# Swaps in a minibinder against a spherulation-specific family 4 protein

Target, from Paraburkholderia megapolitana (possibly one domain of the protein): MMPTSCGPGSPRAASREHVKVIGYVHTTHGARSVADVEASIDRYLAPRNGAVHYDGIFFDEGIADCGPTAGSMQYRDYYRTLREYVWSKYPTSAQSLEVINIGTAVNDCYLDPAHRAADVFVTFEDTADHYMTNAVDVGWKYGWVGGNVIVNGTYALGTQYDSTSFWHLVYNTSQATWSSVLDTALQRYAGYVDATDAYMVGTSLNPWAQMPSYLNSEVTYANTLSHN

Starting binder, 88 residues: MTDEERRRRERRRATARALLQVAALERARRALRRPDADDEDSRLAIILEHGVPRISIFLPLLDSPDVTIPADVLDVTDEEIDAVLDAL

Predicted structure:
Amino acid sequence: MMPTSCGPGSPRAASREHVKVIGYVHTTHGARSVADVEASIDRYLAPRNGAVHYDGIFFDEGIADCGPTAGSMQYRDYYRTLREYVWSKYPTSAQSLEVINIGTAVNDCYLDPAHRAADVFVTFEDTADHYMTNAVDVGWKYGWVGGNVIVNGTYALGTQYDSTSFWHLVYNTSQATWSSVLDTALQRYAGYVDATDAYMVGTSLNPWAQMPSYLNSEVTYANTLSHN
Amino acid sequence: MTDEERRRRERRRATARALLQVAALERARRALRRPDADDEDSRLAIILEHGVPRISIFLPLLDSPDVTIPADVLDVTDEEIDAVLDAL
């Protein structure tokens, strides 16, 4: 039987039911060796006495393809191996969060229930301008491609999965447009959305390195949205 | 109070708590970050876990995992939540 008491003088201490802290690990589109990525995972998930612990891992620089050639599952299996490694650090897999940043629609092999490679997939990461304009309509290779998932070469929203399988990251989003971006994410079946007014300046600025100036309003508005 | 009003109030309080915790984590990250750390690897994510968008924060401890944030920065009182809700 596990102890249930909190320390004295700490009412409501340590509760973070709605905040996840996850570690950031580059995967170089699957090219970074499993051993090197696992070493990075170990650095985040080491025991941290009296400190904020990590709830999981955000794998950046993912790849949408199942493998390097037709019929291969090599890339999906690479991420599944990493997910199982993260699971090994927790008492149960339900106590961890694994995210892969694909940055565009992901092949449905990643979501196969027997081989699912993450809890959440980032399936859009670009400017508000590109988000609010369908790539097909303007002839762009990038931007919103019309779906979160690729099924036999065709884009689909992915409504057979929970909407929390999909996360949209939208930068260069002005005060005037962030609420429209959130409305659009709901329409596009993204259970996670993040808009920021920060933007890329050359190669030297990460738009996610700071909070958006409208964070409180954005979160409050997101909380009013309904989707399943 | 109706059940719907109670649920809305609970969501507003949960949101305020999450925002206070994110702000505390961000302040701690900034105060503990080494001057030579690369801010370009930082991520912030907003995820709400009540069937709506969830709040997550990517602490740029990613490039410096030996940075330790005391867990008590997450301690949020009802008084602090009330103050946030009263301000807006």
């Amino acid at each position: 039987m596990m102890p249930t008491s909190c320390g004295p003088g700490s009412p409501r201490a340590a509760s973070r039911e709605h905040v996840k802290v996850i570690g950031y690990v580059h995967t170089t589109h699957g090219a970074r060796s499993v051993a090197d990525v696992e070493a990075s995972i170990d650095r985040y998930l080491a025991p941290r006495n009296g400190a904020v612990h990590y709830d999981g891992i955000f794998f950046d620089e993912g790849i949408a393809d199942c493998g390097p050639t037709a019929g291969s599952m090599q890339y999906r299996d690479y991420y599944r191996t990493l997910r199982e490694y993260v699971w090994s650090k927790y008492p149960t897999s339900a106590q961890s969060l694994e995210v892969i940043n694909i940055g565009t629609a992901v092949n449905d092999c990643y979501l196969d229930p027997a081989h699912r490679a993450a809890d959440v997939f980032v399936t859009f990461e670009d400017t508000a301008d590109h988000y609010m304009t369908n790539a097909v309509d303007v002839g762009w290779k990038y931007g919103w491609v019309g779906g979160n998932v690729i099924v036999n070469g065709t884009y689909a929203l992915g409504t057979q999965y929970d909407s929390t399988s999909f996360w949209h990251l939208v930068y260069n989003t002005s005060q005037a447009t962030w609420s429209s971006v959130l409305d659009t994410a709901l329409q596009r079946y993204a259970g996670y959305v993040d808009a920021t007014d920060a933007y890329m300046v050359g190669t030297s600025l990460n738009p996610w390195a700071q909070m958006p100036s409208y964070l409180n309003s954005e979160v409050t508005y997101a909380n009013t949205l309904s989707h399943n | 109070m109706t059940d719907e009003e109670r649920r809305r109030r609970e969501r507003r309080r949960a949101t305020a708590r999450a925002l206070l915790q994110v702000a505390a984590l961000e302040r701690a990250r900034r105060a503990l970050r080494r001057p030579d750390a690369d801010d370009e690897d930082s991520r912030l994510a907003i995820i709400l876990e009540h069937g709506v968008p969830r709040i997550s924060i990517f602490l740029p401890l990613l490039d410096s995992p030996d940075v330790t944030i005391p867990a008590d920065v997450l301690d949020v009182t009802d008084e602090e939540i009330d103050a946030v809700l009263d301000a807006l």

The site combined target strands bearing Phe58, Trp167, Tyr192 and Val193, a helix bearing Leu215 and Val219, and loops around His18 and Val52. The starting binder met it with a helix, two strands and several loops.

All structures and binding outcomes here were predicted by computer, not measured. Each design was made from, and compared with, the best so far, called the baseline.

## Glutamate 26 to aspartate, phenylalanine 58 to valine, valine 67 to alanine

Taken together, these swaps were predicted to favor binding, and the design became the baseline. On the binder's second strand, Phe58 had packed only against the target's own Phe58. The smaller valine also reached target Ile22 and Tyr24, perhaps by seating more closely. Helix residue 26 stayed against target Met211, and loop residue 67 gave up a marginal contact. The pose shifted, and binder Arg43 gained a salt bridge to target Glu125, so no single swap could be credited.

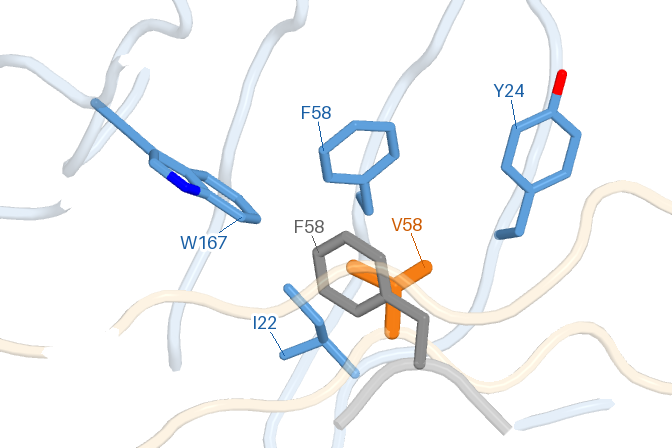
Phenylalanine 58 to valine near target Ile22, Tyr24 and Phe58, with the old side chain gray, the new one orange and target residues blue. Only one of the repeated predictions is pictured each time, with dashes for its possible hydrogen bonds; some don't hold up in repeat predictions, and the text doesn't count them.

## Isoleucine 55 to glutamate, proline 60 to valine

Relative to the baseline, predicted binding deteriorated sharply. The binder's Ile55 had paired its backbone with target His18 and Lys20 and packed against Val219. Glutamate kept only a hydrogen bond and packing with His18, and lay near the like charge of target Glu17. Binder Val60 took up backbone bonds to target Lys20 and Ile22, suggesting that the strand had slipped out of register.

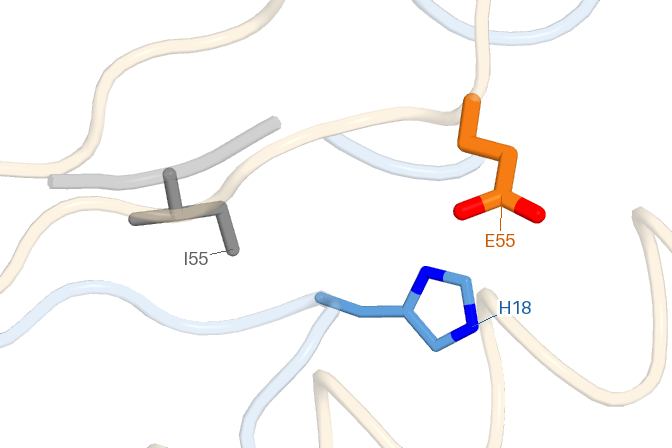
Isoleucine 55 to glutamate beside target His18, with the old binder laid onto the new pose.

## Isoleucine 46 to tryptophan, alanine 71 to glutamate

This variant was predicted to lower affinity greatly, and no reliable pose emerged. Ile46, on the binder's first strand, had paired with the backbone of target Val193 and nestled among Val193, Glu218 and Val219, where tryptophan may have been too bulky. Loop residue Ala71 had lain against target Ala51.

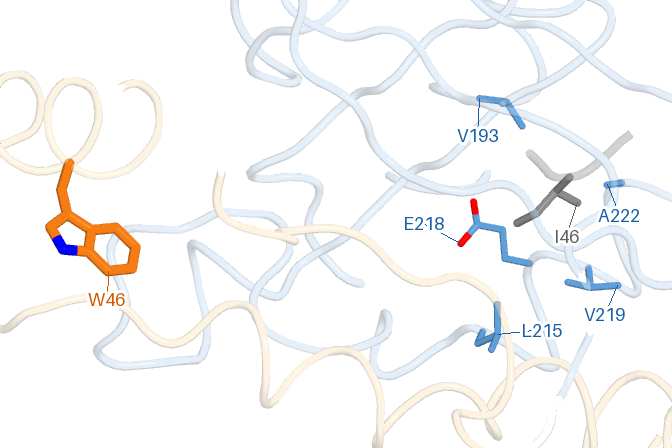
Isoleucine 46 to tryptophan, laid onto the earlier pose near target Val193, Glu218 and Val219.

## Glutamine 21 to proline, isoleucine 69 to leucine

The resulting design was modelled as a far looser binder, with no dependable placement. The binder's Gln21 had hydrogen-bonded to the backbone of target Ser15, while Ile69 had paired with and packed against target Val52. Proline lacks a backbone NH and may have disrupted the helix, though the leucine was never tested separately.

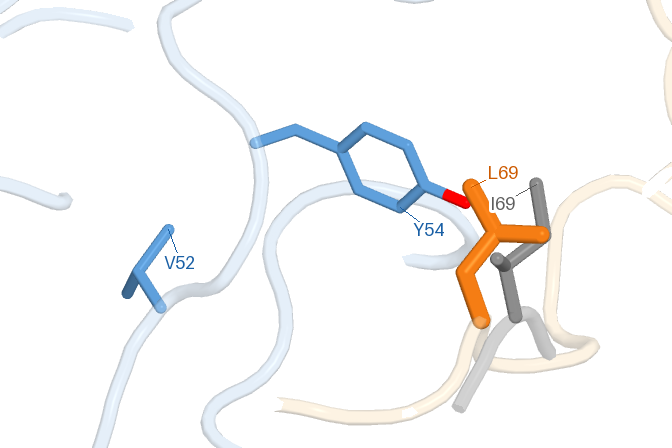
Isoleucine 69 to leucine near target Val52 and Tyr54.

## Proline 53 to threonine, threonine 68 to glutamate, alanine 71 to tyrosine

The predicted outcome of these loop swaps was a decline in binding. Binder Thr53 gained a hydrogen bond to target Asn223. However, Glu68 and Tyr71 left target Arg48, Gly50 and Ala51 and settled against His53, and binder Ile69 lost its backbone pairing with target Val52. The larger side chains may have displaced the loop.

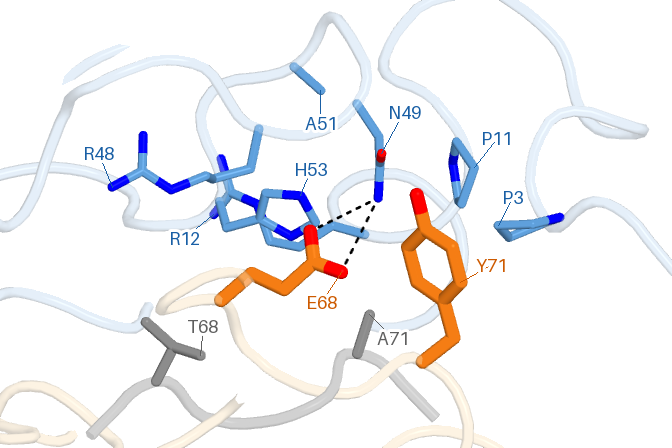
Alanine 71 to tyrosine and threonine 68 to glutamate near target Arg48, Asn49, Ala51 and His53.

## Serine 56 to alanine, isoleucine 57 to phenylalanine

Together, these swaps appeared binding-neutral in the prediction, and the baseline was retained. Binder residue 56 only grazed the target in either form. Phe57 lost isoleucine's packing against target Val21 but preserved the backbone bonds to Lys20 and Ile22, so that packing seemed dispensable here.

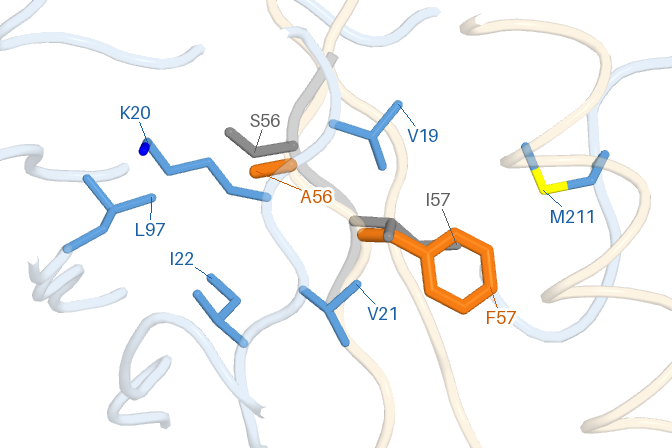
Isoleucine 57 to phenylalanine and serine 56 to alanine near target Lys20, Val21, Ile22 and Leu97.

## Leucine 19 to isoleucine, isoleucine 57 to methionine, isoleucine 69 to aspartate

Against the baseline, computed binding fell steeply. On the binder's helix, Ile19 kept target Asn216 but lost leucine's contacts with Leu215 and Val219. Asp69 abandoned the hydrophobic target Val52 for His53. Met57 behaved much like the tolerated phenylalanine, making the other two swaps likelier causes.

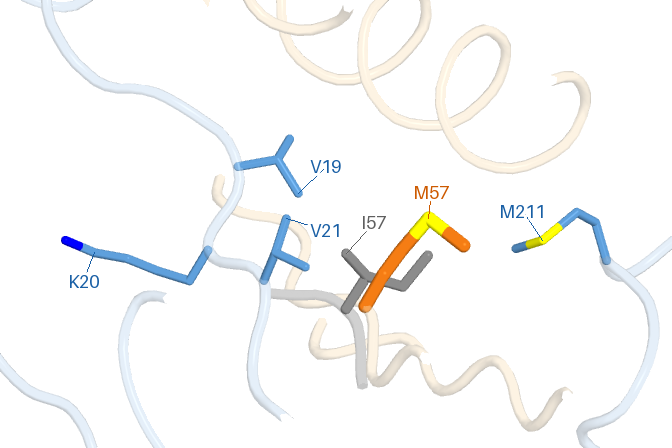
Isoleucine 57 to methionine near target Val19, Lys20 and Val21.

## Glutamine 21 to leucine, leucine 61 to phenylalanine

This variant was computed to be affinity-lowering. Binder Leu21 packed against target Val19, replacing glutamine's hydrogen bond to Ser15 and contact with Arg16. Phe61 reproduced leucine's contacts with target Arg43 and Tyr44, so the lost polar anchor was a plausible explanation.

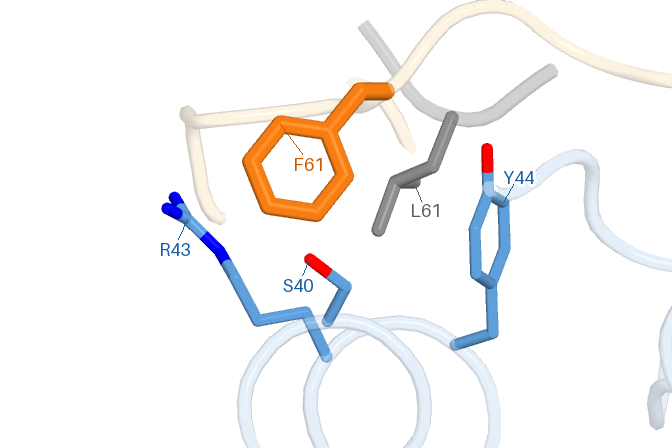
Leucine 61 to phenylalanine near target Arg43 and Tyr44.

## Isoleucine 55 to histidine, valine 58 to leucine

The design was expected to bind more loosely than the baseline. Binder His55 hydrogen-bonded to target Glu218 but lost the backbone pairing with His18 and Lys20. Leu58 exchanged target Ile22 and Tyr24 for Trp208, and the pose shifted. Both swaps removed beta-branched residues, which generally favor strands.

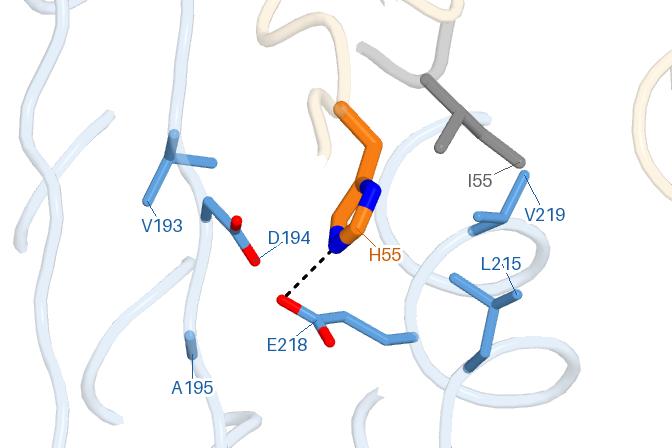
Isoleucine 55 to histidine near target Glu218 and Val219, with the old binder laid onto the new pose.

## Isoleucine 47 to proline, leucine 62 to serine

The predicted outcome was an improvement, and this design became the baseline. Binder Pro47 packed against target Tyr192 as isoleucine had, and its ring may have stiffened the end of the first strand. Leu62 had only brushed target Arg43, whereas Ser62 bonded to it through the backbone. Binder Pro53 also moved from target His18 onto Val219 and Asn223. Either swap could have been responsible.

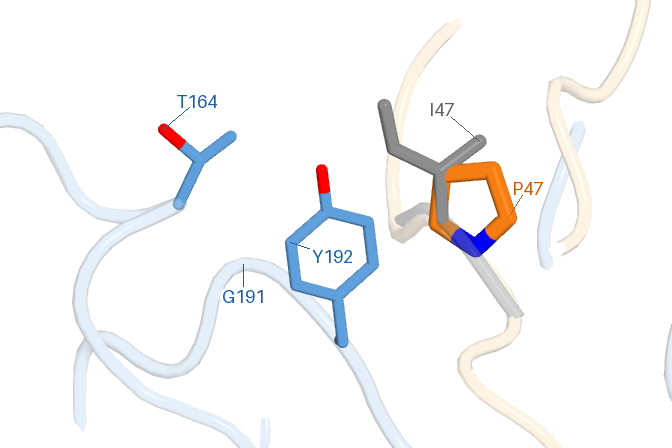
Isoleucine 47 to proline near target Gly191 and Tyr192.

## Arginine 43 to valine, isoleucine 46 to methionine, leucine 61 to methionine

Taken together, these swaps were predicted to disfavor binding. The shorter binder Val43 kept target Trp167, Leu169 and Trp208 but no longer reached Phe58. Met46 retained its backbone pairing while trading packing on target Val193 for Leu215, which binder Leu44 lost. Met61 added contact with target Arg43. A poorer hydrophobic fit along the first strand may have explained the decline.

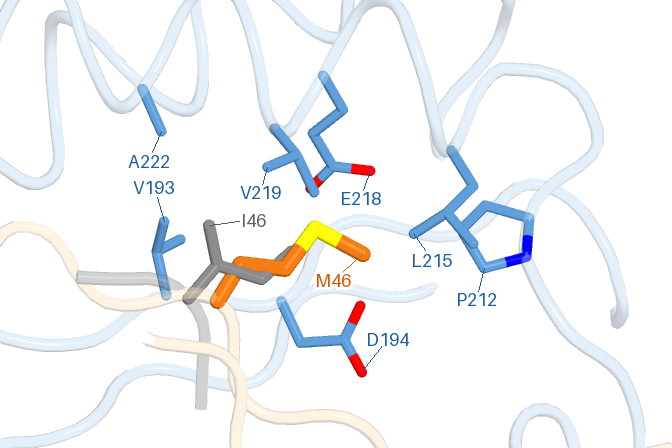
Isoleucine 46 to methionine near target Val193, Leu215, Glu218 and Val219.

## Alanine 45 to arginine, leucine 59 to glutamine, leucine 74 to valine

Relative to the baseline, modelled binding deteriorated badly. The binder's polar Gln59 kept its backbone bonds but lost leucine's packing against target Val21 and Tyr54. Val74 no longer held target Arg16. Arg45 added contact with target Leu97 while remaining against Trp167 and Tyr192, a largely nonpolar setting that may have suited a charge poorly.

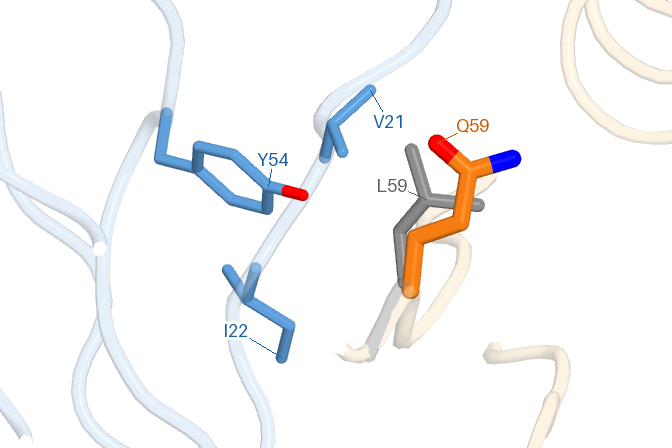
Leucine 59 to glutamine near target Val21, Ile22 and Tyr54.

## Isoleucine 46 to methionine, isoleucine 55 to valine, leucine 59 to valine

This variant was predicted to be strongly affinity-lowering. Binder Met46 again lost packing against target Val193, and the shorter Val55 no longer reached Val219, while Val59 kept leucine's contacts. All three retained their backbone bonds, suggesting that strand pairing alone was insufficient. Binder His50 and Gly51 also lost their pairing with target Leu225 and Asn223.

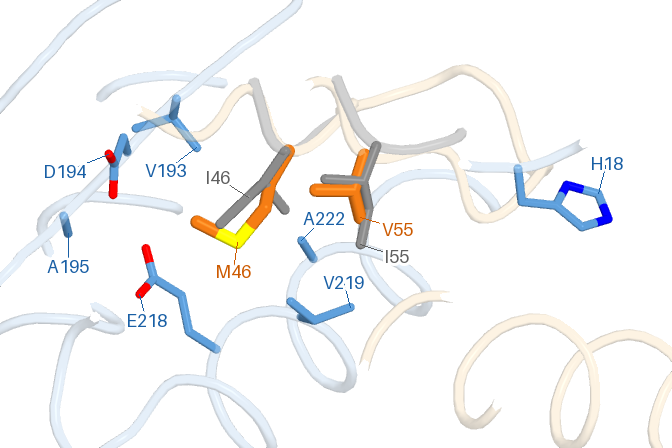
Isoleucine 46 to methionine and isoleucine 55 to valine near target His18, Val193 and Val219.

## Valine 22 to proline, isoleucine 57 to asparagine

The design was computed to be a much looser binder, without a trustworthy pose. Binder Val22 had packed against target Val19 and Met211. Proline may have broken the helix there, and asparagine, a poor strand former, may have weakened residue 57's pairing with target Lys20 and Ile22.

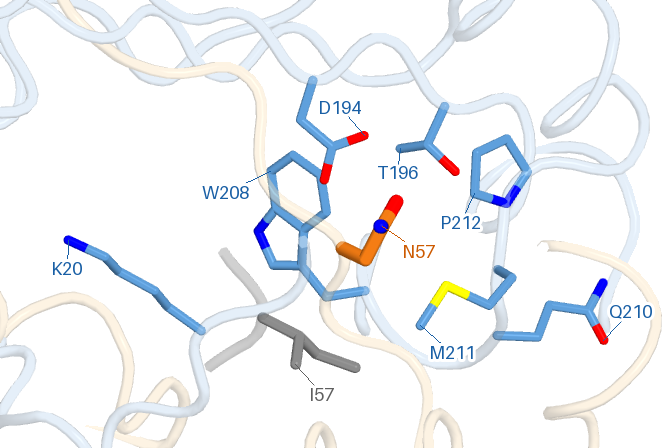
Isoleucine 57 to asparagine, laid onto the earlier pose near target Lys20, Trp208 and Met211.

## Leucine 19 to asparagine, alanine 45 to tyrosine

The expected outcome was a large decline in binding, and the model could not place the binder with confidence. Binder Leu19 had covered target Leu215 and Val219, a surface ill suited to asparagine. Ala45 had fitted against target Trp167 and Tyr192, possibly leaving no room for another ring.

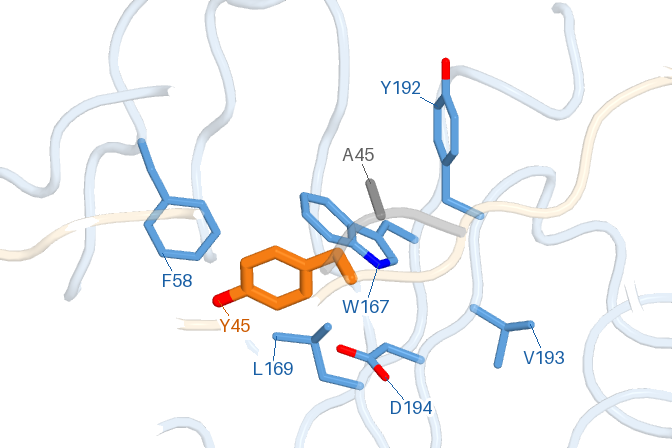
Alanine 45 to tyrosine near target Trp167 and Tyr192.

## Isoleucine 46 to glutamine, arginine 54 to threonine, isoleucine 57 to glutamate

Together, these swaps were predicted to disfavor binding heavily, leaving the pose uncertain. Binder Arg54 had made only glancing contact with target His18. The likelier cause was replacing a hydrophobic residue on each strand, Ile46 against target Val193 and Ile57 against Val21, with a polar or charged one.

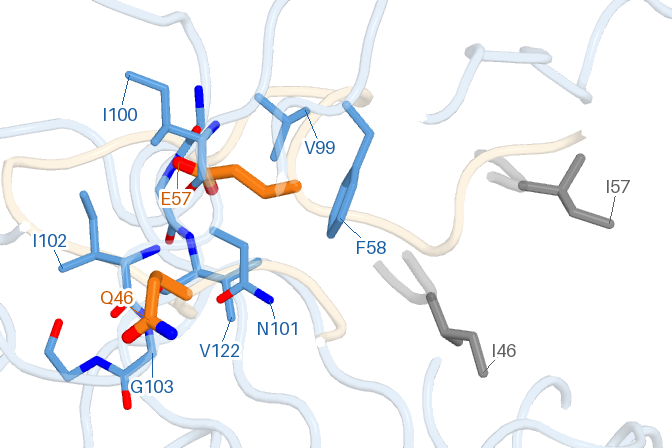
Isoleucine 46 to glutamine and isoleucine 57 to glutamate, laid onto the earlier pose, with target Phe58, Val99 and Phe121 among the residues drawn.

## The final design and what the target wants

The best design carried Asp26, Pro47, Val58, Ser62 and Ala67. It was predicted to bind far better than the start, with a confidently modelled interface.

Final binder: MTDEERRRRERRRATARALLQVAALDRARRALRRPDADDEDSRLAIPLEHGVPRISIVLPLSDSPDATIPADVLDVTDEEIDAVLDAL

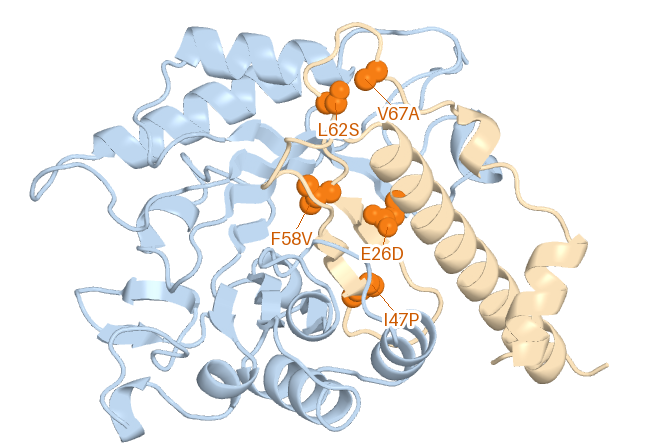
The whole final complex, target pale blue and binder pale orange, with side chains that differ from the start as orange spheres.

Every design combined swaps, so preferences at single positions remained inferences. The predictions favored two binder strands paired with the target's backbone, one at Val193 and the other along His18, Lys20 and Ile22. They favored isoleucine at binder positions 46 and 55 and leucine at 19, all meeting target Val219. Small side chains suited 45 (alanine) and 58 (valine), the long Arg43 reached target Phe58, and Leu59 covered target Val21 and Tyr54. Position 57 tolerated isoleucine or phenylalanine.

At the edges, the predictions favored binder Gln21 for its hydrogen bond, Ile69 and Ala71 against the target's Gly50 to Val52 loop, and Pro47 together with Ser62. They disfavored proline within the helix, bulk at 45, 46 or 71, and polar or charged replacements for the hydrophobic anchors, even when these made new hydrogen bonds.